# Fitting a helical minibinder to an archaeal DUF2258 protein

An arginine stands midway along a helical stripe of leucines, isoleucines and alanines, a positive charge beside a greasy surface. This site belongs to our target, a DUF2258 domain-containing protein from a Candidatus Bathyarchaeota archaeon, and the binder is a 79-residue pair of helices. All structures and binding outcomes here come from computer prediction, not measurement.

Target sequence: MINVESNIARSIHKEVICVRLSTGFVRASGYDRKVRRVLFAMLGDKLPDDAILKAAAELNKRVFEELQRRKIEKRDVIRIICDFDIKDNEIIWDWNSLKIEAYEEAAEIGAKMSALLAQMEEQDKLLEEALGKLIKIADKLREVADDMEKVINDLKKARELVPSKSA

Starting binder: DDDLEEEAEKLAKKIRKSFEKLEDLLRELRETVAIIDQGPNPKKRKKAIELMEEVIEEIGDIGKDIKELRKLVKKLIKD

Folding the sequences together gives this model.
């Protein structure tokens, strides 16, 4: 048994920032894209892109191997959770913390999760489509406003060239 | 005639300022929509819908001001 002083000294020398990655619920067919998106959202302004891409590749390889071992199907819903530290501008995964939750679609809970995810994906698609249309409408309005301002400027210039405006 | 020109220029400046606000709203909306894809986030979906309502409202206000500016330009042409 390690004595109390030795254990305290090890705890004091730990200067580790423990951070948790969670993908949320995703289909097993799309986890690798989600891992990259979450890591860049968390760390894109803090770490070099290469460090983030390396960490994503490391996690994605471990997840791929585990999904194959467990025979998790592409349509199944999963959630990936893994803790990591940042040291010297590198992401250091805590592999003992890696947890992959899987919900088989044929099972009752997996079917509910898959239906919820499908509903959320449809809502997100509709929001993206609406955003695209609003941007196009704004562009057309700006074109009209710009053209009218040009007409005003041309009229102003034409009046300056004919200075006799007598009362 | 100088009053009409000044009024048209003031309205054109108001419209430009309104477009700055619209562009800020669209930027915030684009960022909010992008974040939704990172997982379940009902709060961000609600915010995105609220921003879309604000964008639609600002587009409407700009449209009204553009119609008014058109009327002023027509008066300037006649003078």
């Amino acid at each position: 048994m390690i004595n109390v002083e030795s254990n305290i000294a090890r705890s004091i020398h730990k200067e580790v920032i423990c951070v948790r990655l969670s993908t949320g619920f995703v289909r097993a067919s799309g986890y690798d894209r989600k891992v990259r998106r979450v890591l860049f959202a968390m760390l894109g302004d803090k770490l070099p892109d290469d460090a983030i891409l390396k960490a994503a590749a490391e996690l994605n390889k471990r997840v791929f191997e585990e999904l194959q071992r467990r025979k998790i199907e592409k349509r199944d819903v999963i959630r990936i959770i893994c803790d990591f530290d940042i040291k010297d501008n590198e992401i250091i995964w805590d592999w003992n913390s890696l947890k992959i939750e899987a919900y088989e679609e044929a099972a009752e809970i997996g079917a509910k999760m898959s239906a919820l995810l499908a509903q959320m994906e449809e809502q997100d698609k509709l929001l993206e489509e609406a955003l695209g249309k609003l941007i196009k409408i704004a562009d057309k309005l700006r074109e009209v406003a710009d053209d009218m301002e040009k007409v005003i400027n041309d009229l102003k210039k034409a009046r300056e060239l004919v200075p006799s405006k007598s009362a | 005639d100088d009053d009409l020109e000044e009024e048209a220029e003031k309205l054109a400046k108001k419209i430009r300022k309104s477009f700055e606000k619209l562009e800020d709203l669209l930027r915030e909306l684009r960022e909010t929509v992008a974040i939704i894809d990172q997982g379940p986030n009902p709060k961000k979906r609600k915010k995105a819908i609220e921003l879309m309502e604000e964008v639609i409202e600002e587009i409407g206000d700009i449209g009204k001001d553009i119609k008014e500016l058109r009327k002023l330009v027509k008066k300037l042409i006649k003078d």

Each variant is compared with the parent sequence, meaning the best design so far. Swaps always refer to the binder, and residues numbered above 79 always belong to the target.

## Along the two helices

Problem: Describe the change in predicted affinity resulting from I36Y and L69I.

Solution: Predicted affinity holds steady, and the parent sequence stays. Late in helix 1, Ile36 grazes target Asp124 and Leu127, whereas tyrosine rests on Asp124 and hydrogen-bonds to Glu128. In helix 2, isoleucine at 69 covers Met148 and Ile152 as leucine does. A new hydrogen bond need not bring a net gain.

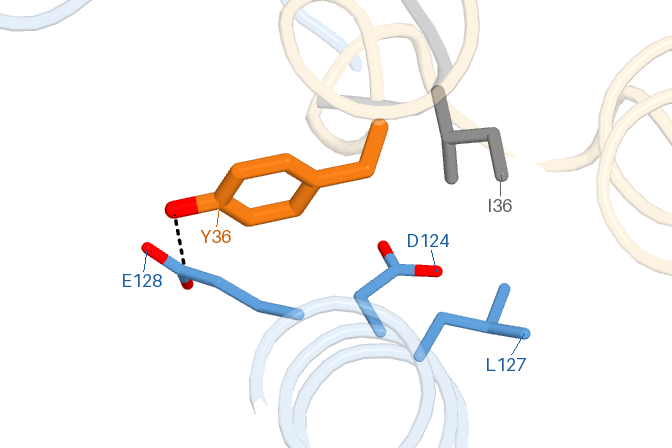
I36Y beside Asp124, Leu127 and Glu128, with the old side chain gray, the new one orange and target residues blue. Each close-up shows one of several predicted models, with close polar atoms joined by dashes; the text follows the consensus of the predictions, so the two can differ.

Problem: Do E5K and L76R make the binder less effective at binding the target?

Solution: Yes, far less effective by prediction; no reliable pose emerges, and both are dropped. In the parent sequence, Glu5 lies against target Lys156, and Leu76, late in helix 2, brushes Leu155 and Arg159. Both swaps bring positive charge to a positive patch, so repulsion is plausible.

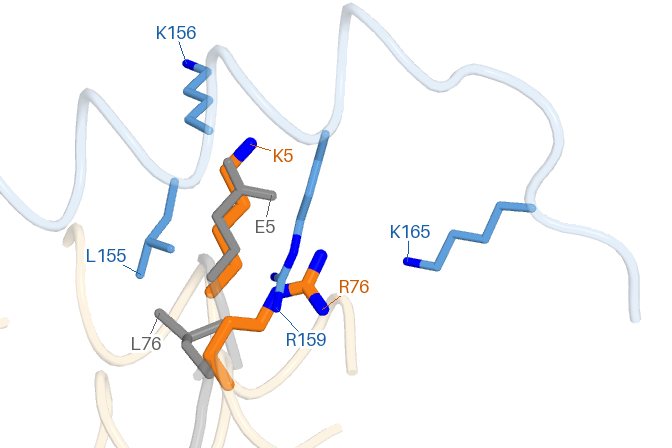
E5K and L76R laid onto the earlier pose, near target Leu155, Lys156 and Arg159.

Problem: After A12Q, how well does this binder bind?

Solution: Probably about as well as before, so alanine stays. Ala12 in helix 1 has no lasting target contact. The longer glutamine reaches Glu149 and Ile152, apparently to little benefit.

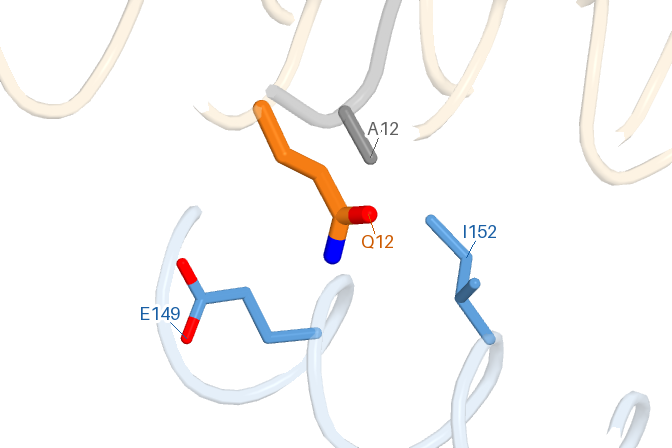
A12Q with target Glu149 and Ile152.

Problem: What happens to predicted affinity with L22F and I66M?

Solution: It falls sharply, no dependable pose is found, and neither swap is kept. Leu22 in helix 1 and Ile66 in helix 2 normally sit against target Ala138 and Ala145. Such small partners let helices approach closely, perhaps leaving no room for a ring or a longer chain.

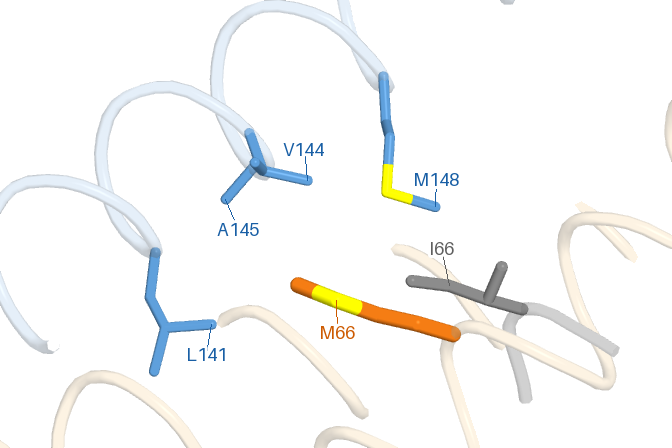
I66M with target Leu141, Val144, Ala145 and Met148.

Problem: Do E9D and I59S make the binder less effective?

Solution: Yes, predicted binding weakens, and the parent sequence stands. Aspartate at 9 preserves helix 1's salt bridge to target Lys156. Midway along helix 2, Ile59 covers Ile137 and Leu141, while little serine only skims Leu141. Lost hydrophobic packing is the likelier cause.

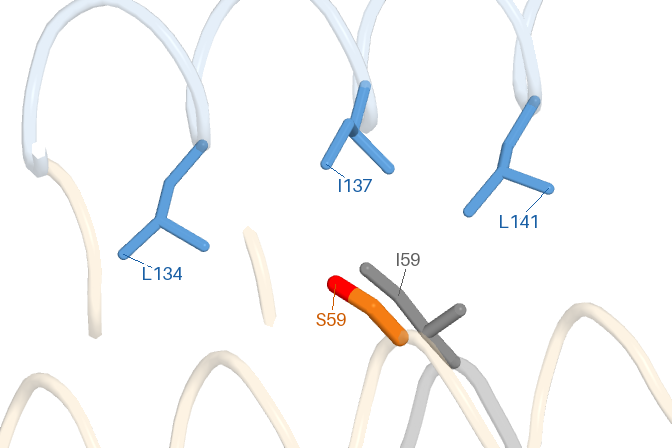
I59S with target Leu134, Ile137 and Leu141.

Problem: After D2N and Q38N, how well does this binder bind?

Solution: Probably much as before, and neither is retained. At the start of helix 1, Asp2 has no steady partner, and asparagine merely brushes Arg159. At the other end, Gln38 lightly touches target Thr23, Lys34, Val38 and Ala41. Asn38 instead lies against target Phe25 and Leu117 and hydrogen-bonds to the Phe25 backbone, with no evident payoff.

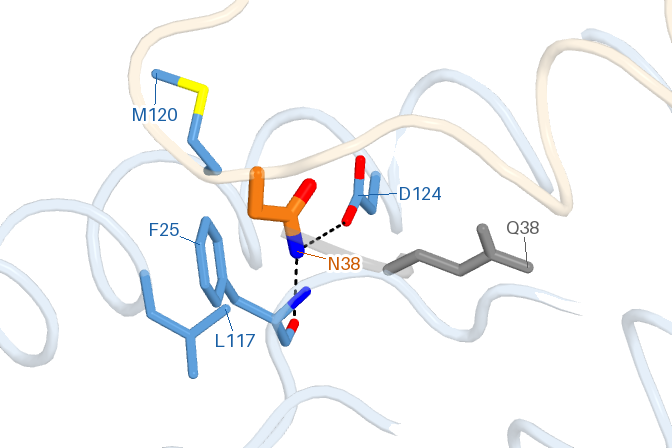
Q38N near target Phe25 and Leu117, with the old binder laid onto the new pose.

Problem: Describe the change in predicted affinity resulting from E23D and I59Q.

Solution: Predicted affinity rises, and this variant becomes the parent sequence. Asp23 in helix 1 keeps glutamate's salt bridge to target Arg142. Gln59 covers Ile137 and Leu141 as isoleucine does and adds a hydrogen bond to the Leu134 backbone, while binder Ile62 gains contact with Leu141. Unlike serine, glutamine seems long enough to pack while offering a polar tip, although the two swaps share the credit.

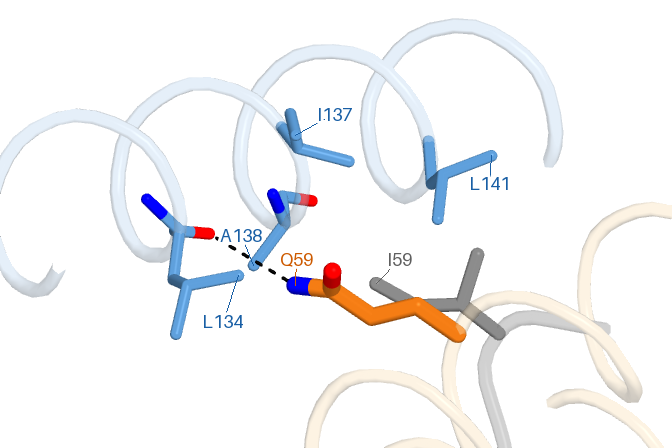
I59Q with target Leu134, Ile137, Ala138 and Leu141.

Problem: Do D1S and E5M make the binder less effective?

Solution: No, it is predicted to be more effective, and both are carried forward. At the binder's N-terminus, Ser1 trades aspartate's salt bridge with target Arg159 for a backbone hydrogen bond. Met5 keeps the Lys156 contact and extends to Leu155. An uncharged, flexible chain may suit this mixed greasy and positive patch, though neither swap is tested alone.

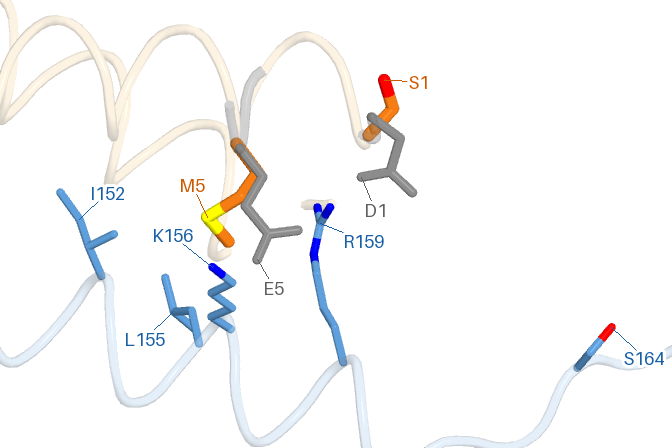
E5M and D1S near target Leu155, Lys156 and Arg159.

## The central stripe and the turn

Problem: After V33Y and Q59W, how well does this binder bind?

Solution: Probably far less well; the model cannot place it with confidence, and the parent sequence stays. Val33 in helix 1 only grazes target Glu128 beforehand. Tryptophan removes the amide with which Gln59 bonds to the Leu134 backbone, and either large ring could crowd the interface.

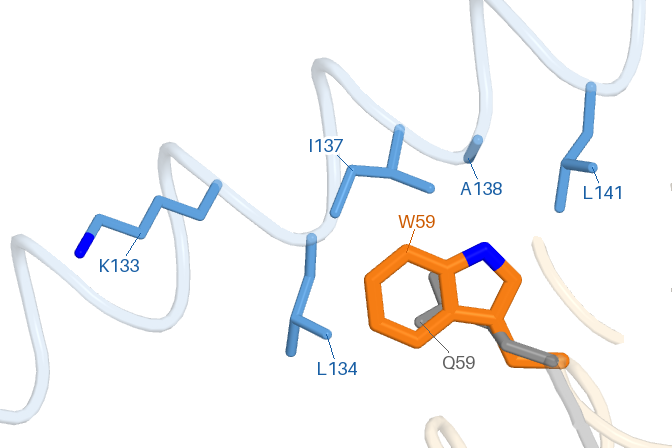
Q59W near target Leu134, Ile137 and Leu141.

Problem: How does predicted affinity respond to P40I and M52F?

Solution: It holds steady, so neither is adopted. In the binder's turn, Pro40 skims Leu116 and Met120, whereas isoleucine meets target Phe25. In helix 2, Phe52 adds Leu131 to methionine's partners Leu127, Ala130 and Leu134. This hydrophobic patch seems to accept either side chain.

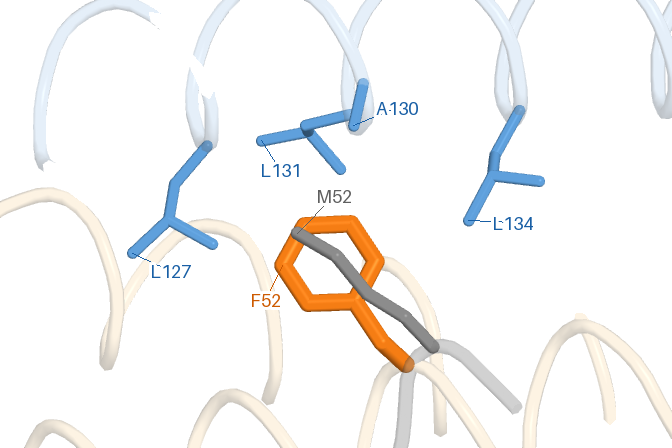
M52F with target Leu127, Ala130, Leu131 and Leu134.

Problem: Do D37F and D79S make the binder less effective?

Solution: No, it is predicted to be about equally effective, and both are set aside. Near the end of helix 1, Asp37 forms salt bridges with target Lys34 and Arg37 but sits near the like-charged Asp124. Phenylalanine instead spreads across target Arg37, Val38, Ala41, Asp124, Leu127 and Glu128. At the C-terminus, Ser79 gives up a salt bridge to Arg159, so gains and losses may cancel.

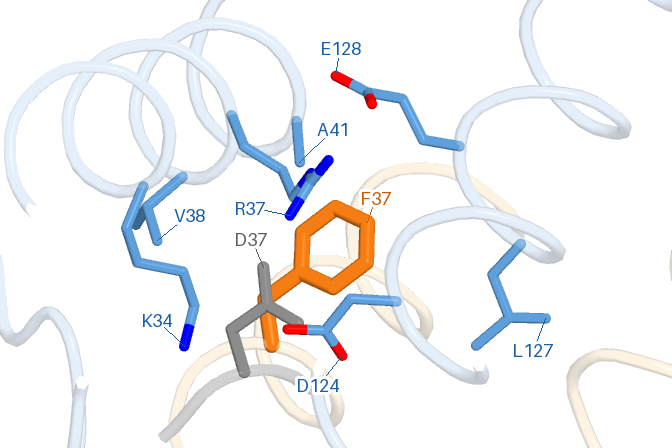
D37F among target Lys34, Arg37, Val38, Ala41 and Asp124.

Problem: After D37Y, how well does this binder bind?

Solution: Probably better than before, and this variant is the new parent sequence. Tyr37 lies against target Lys34, Arg37, Val38, Ala41 and Asp124, with a backbone hydrogen bond to Lys34. Binder Arg30 also gains contacts with target Phe40, Gly44 and Asp45. Broad packing without charge repulsion plausibly outweighs the lost salt bridges. The phenylalanine variant shares these features, so the difference could lie in tyrosine's hydroxyl or in keeping Asp79.

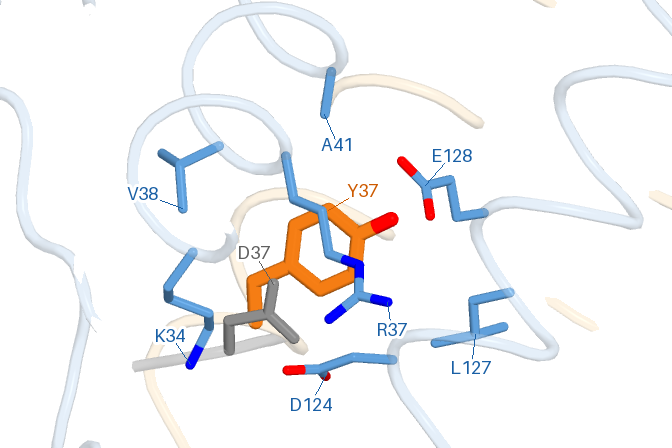
D37Y among target Lys34, Arg37, Val38, Ala41 and Asp124.

## The face and ends of helix 1

Problem: Describe the change in predicted affinity resulting from E9K and F19K.

Solution: Predicted affinity barely moves, and the parent sequence stays. Lys9 replaces the salt bridge to target Lys156 with a meeting of like charges. Phe19 covers Leu141, Arg142 and Ala145; lysine keeps only Arg142 but pairs with Asp146. That salt bridge may compensate, though the contacts do not fully explain such tolerance.

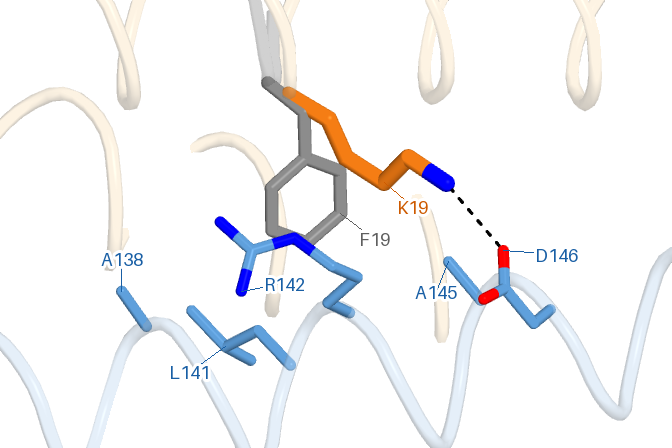
F19K near target Leu141, Arg142, Ala145 and Asp146.

Problem: Do R30L and G39W make the binder less effective?

Solution: Yes, much less effective in the model, and both are discarded. Arg30 hydrogen-bonds to the backbone of target Phe40 and lies along target Gly44, Asp45, Leu131 and Ile135. Leucine retains only Leu131. In the turn, Gly39 brushes Met120, while tryptophan finds no steady partner and may strain the backbone.

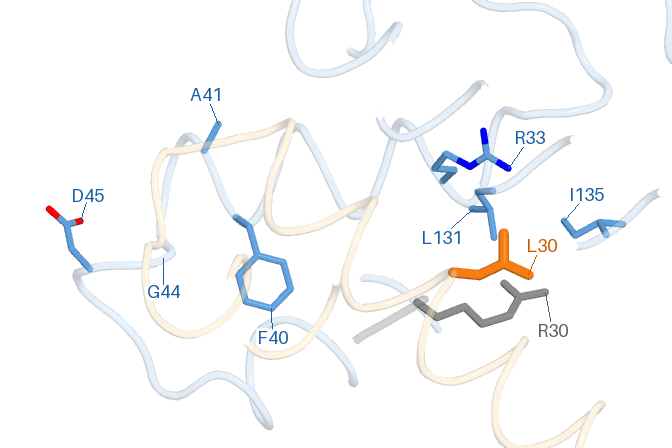
R30L near target Phe40, Asp45, Leu131 and Ile135.

Problem: After S1A and R16M, how well does this binder bind?

Solution: Probably about as well, and neither is kept. Ala1 loses the backbone hydrogen bond to target Arg159, and Met16 only brushes Glu149, arginine's salt-bridge partner. Both links appear dispensable, perhaps because water competes for them.

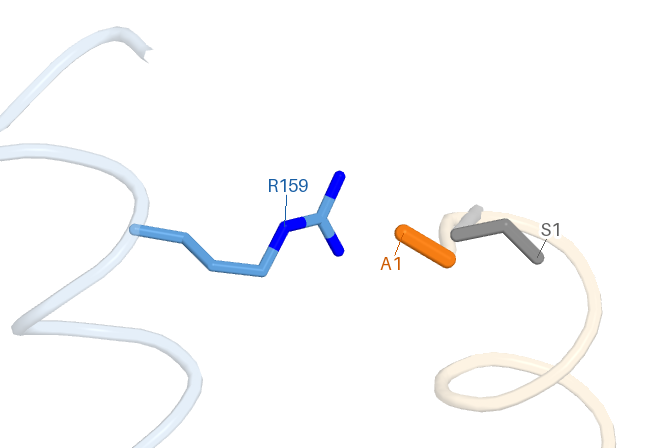
S1A beside target Arg159.

Problem: What change in predicted affinity follows R30I?

Solution: It falls steeply, so arginine stays. Isoleucine touches only Leu131, losing the bond to target Phe40 and the contacts with target Gly44, Asp45 and Ile135. Binder Arg27 also loses its salt bridge to Asp45. This lone swap isolates position 30, and suggests that a short hydrophobic chain cannot bridge these two regions of the target.

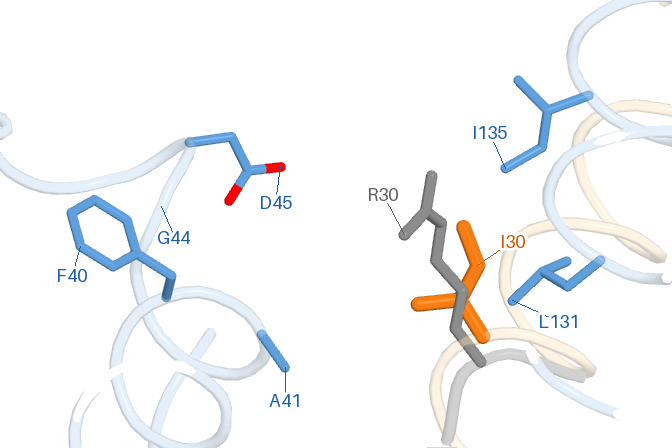
R30I near target Phe40, Asp45, Leu131 and Ile135.

Problem: Do D2A and R30K make the binder less effective?

Solution: Yes, predicted binding weakens, and the parent sequence stands. Ala2 forfeits the salt bridge that Asp2 now makes with Arg159. Lys30 reaches Leu131 and Ile135 and pairs with target Asp45, but misses the target's Phe40 backbone. The drop is milder than with leucine or isoleucine, suggesting that length and charge replace part of what arginine offers.

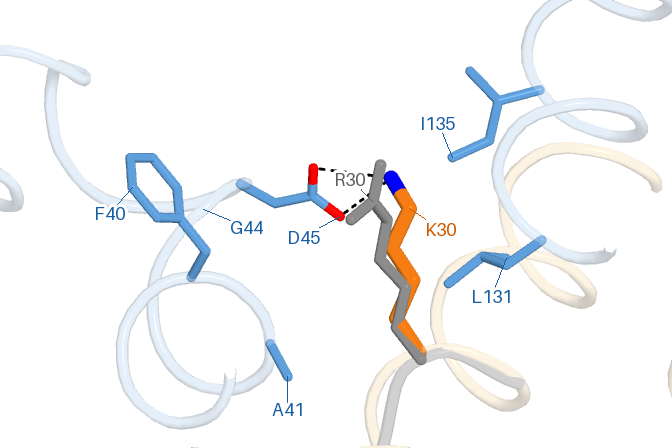
R30K near target Phe40, Asp45, Leu131 and Ile135.

Problem: After I36W and V55Y, how well does this binder bind?

Solution: Probably less well, and neither is kept. Trp36 exchanges isoleucine's packing on target Leu127 for a hydrogen bond to Asp124. In helix 2, Tyr55 meets Leu134 as valine does. Binder Phe19 and Leu22 lose their alanine partners and Arg30 its backbone bond, hinting that the added bulk shifts the fit.

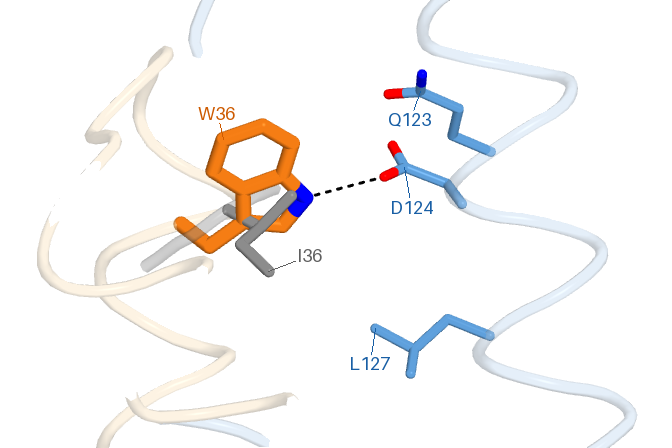
I36W with target Gln123, Asp124 and Leu127.

## The whole interface

The best design carries D1S, E5M, E23D, D37Y and I59Q. It is predicted to bind far better than the starting binder, with a confidently modelled interface.

Final binder: SDDLMEEAEKLAKKIRKSFEKLDDLLRELRETVAIIYQGPNPKKRKKAIELMEEVIEEQGDIGKDIKELRKLVKKLIKD

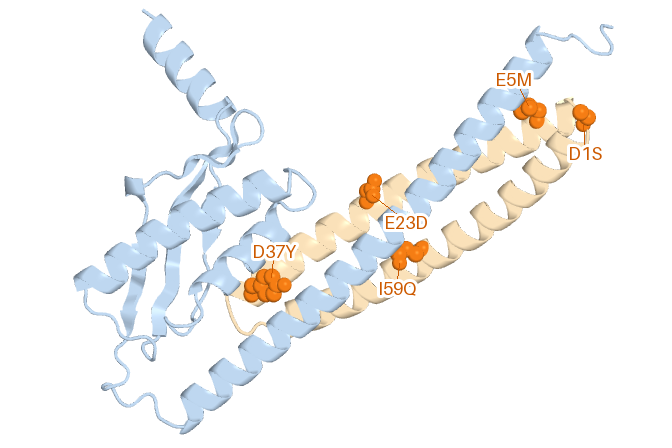
The final complex, with the target pale blue, the binder pale orange and side chains that differ from the start as orange spheres.

The predictions favor hydrophobic cover along the target's stripe from Leu127 to Leu155, supplied by binder residues such as Leu22, Met52, Val55, Ile66 and Val73. The clearest preferences, each supported by a single swap, are arginine at 30, reaching the target's Phe40 backbone, and tyrosine at 37, lying among target Lys34, Arg37, Val38 and Ala41. Paired swaps point to a medium-sized chain at 59, preferably glutamine, and methionine at 5. An acid at 23 pairs with Arg142 in both forms tried, while the salt bridges from 9 and 16 seem negotiable.

The predictions disfavor short hydrophobic chains at 30. With less certainty, since the swaps come in pairs, they also argue against added positive charge at 5 and 76, serine or tryptophan at 59, and bulky rings at 22, 33 or 55.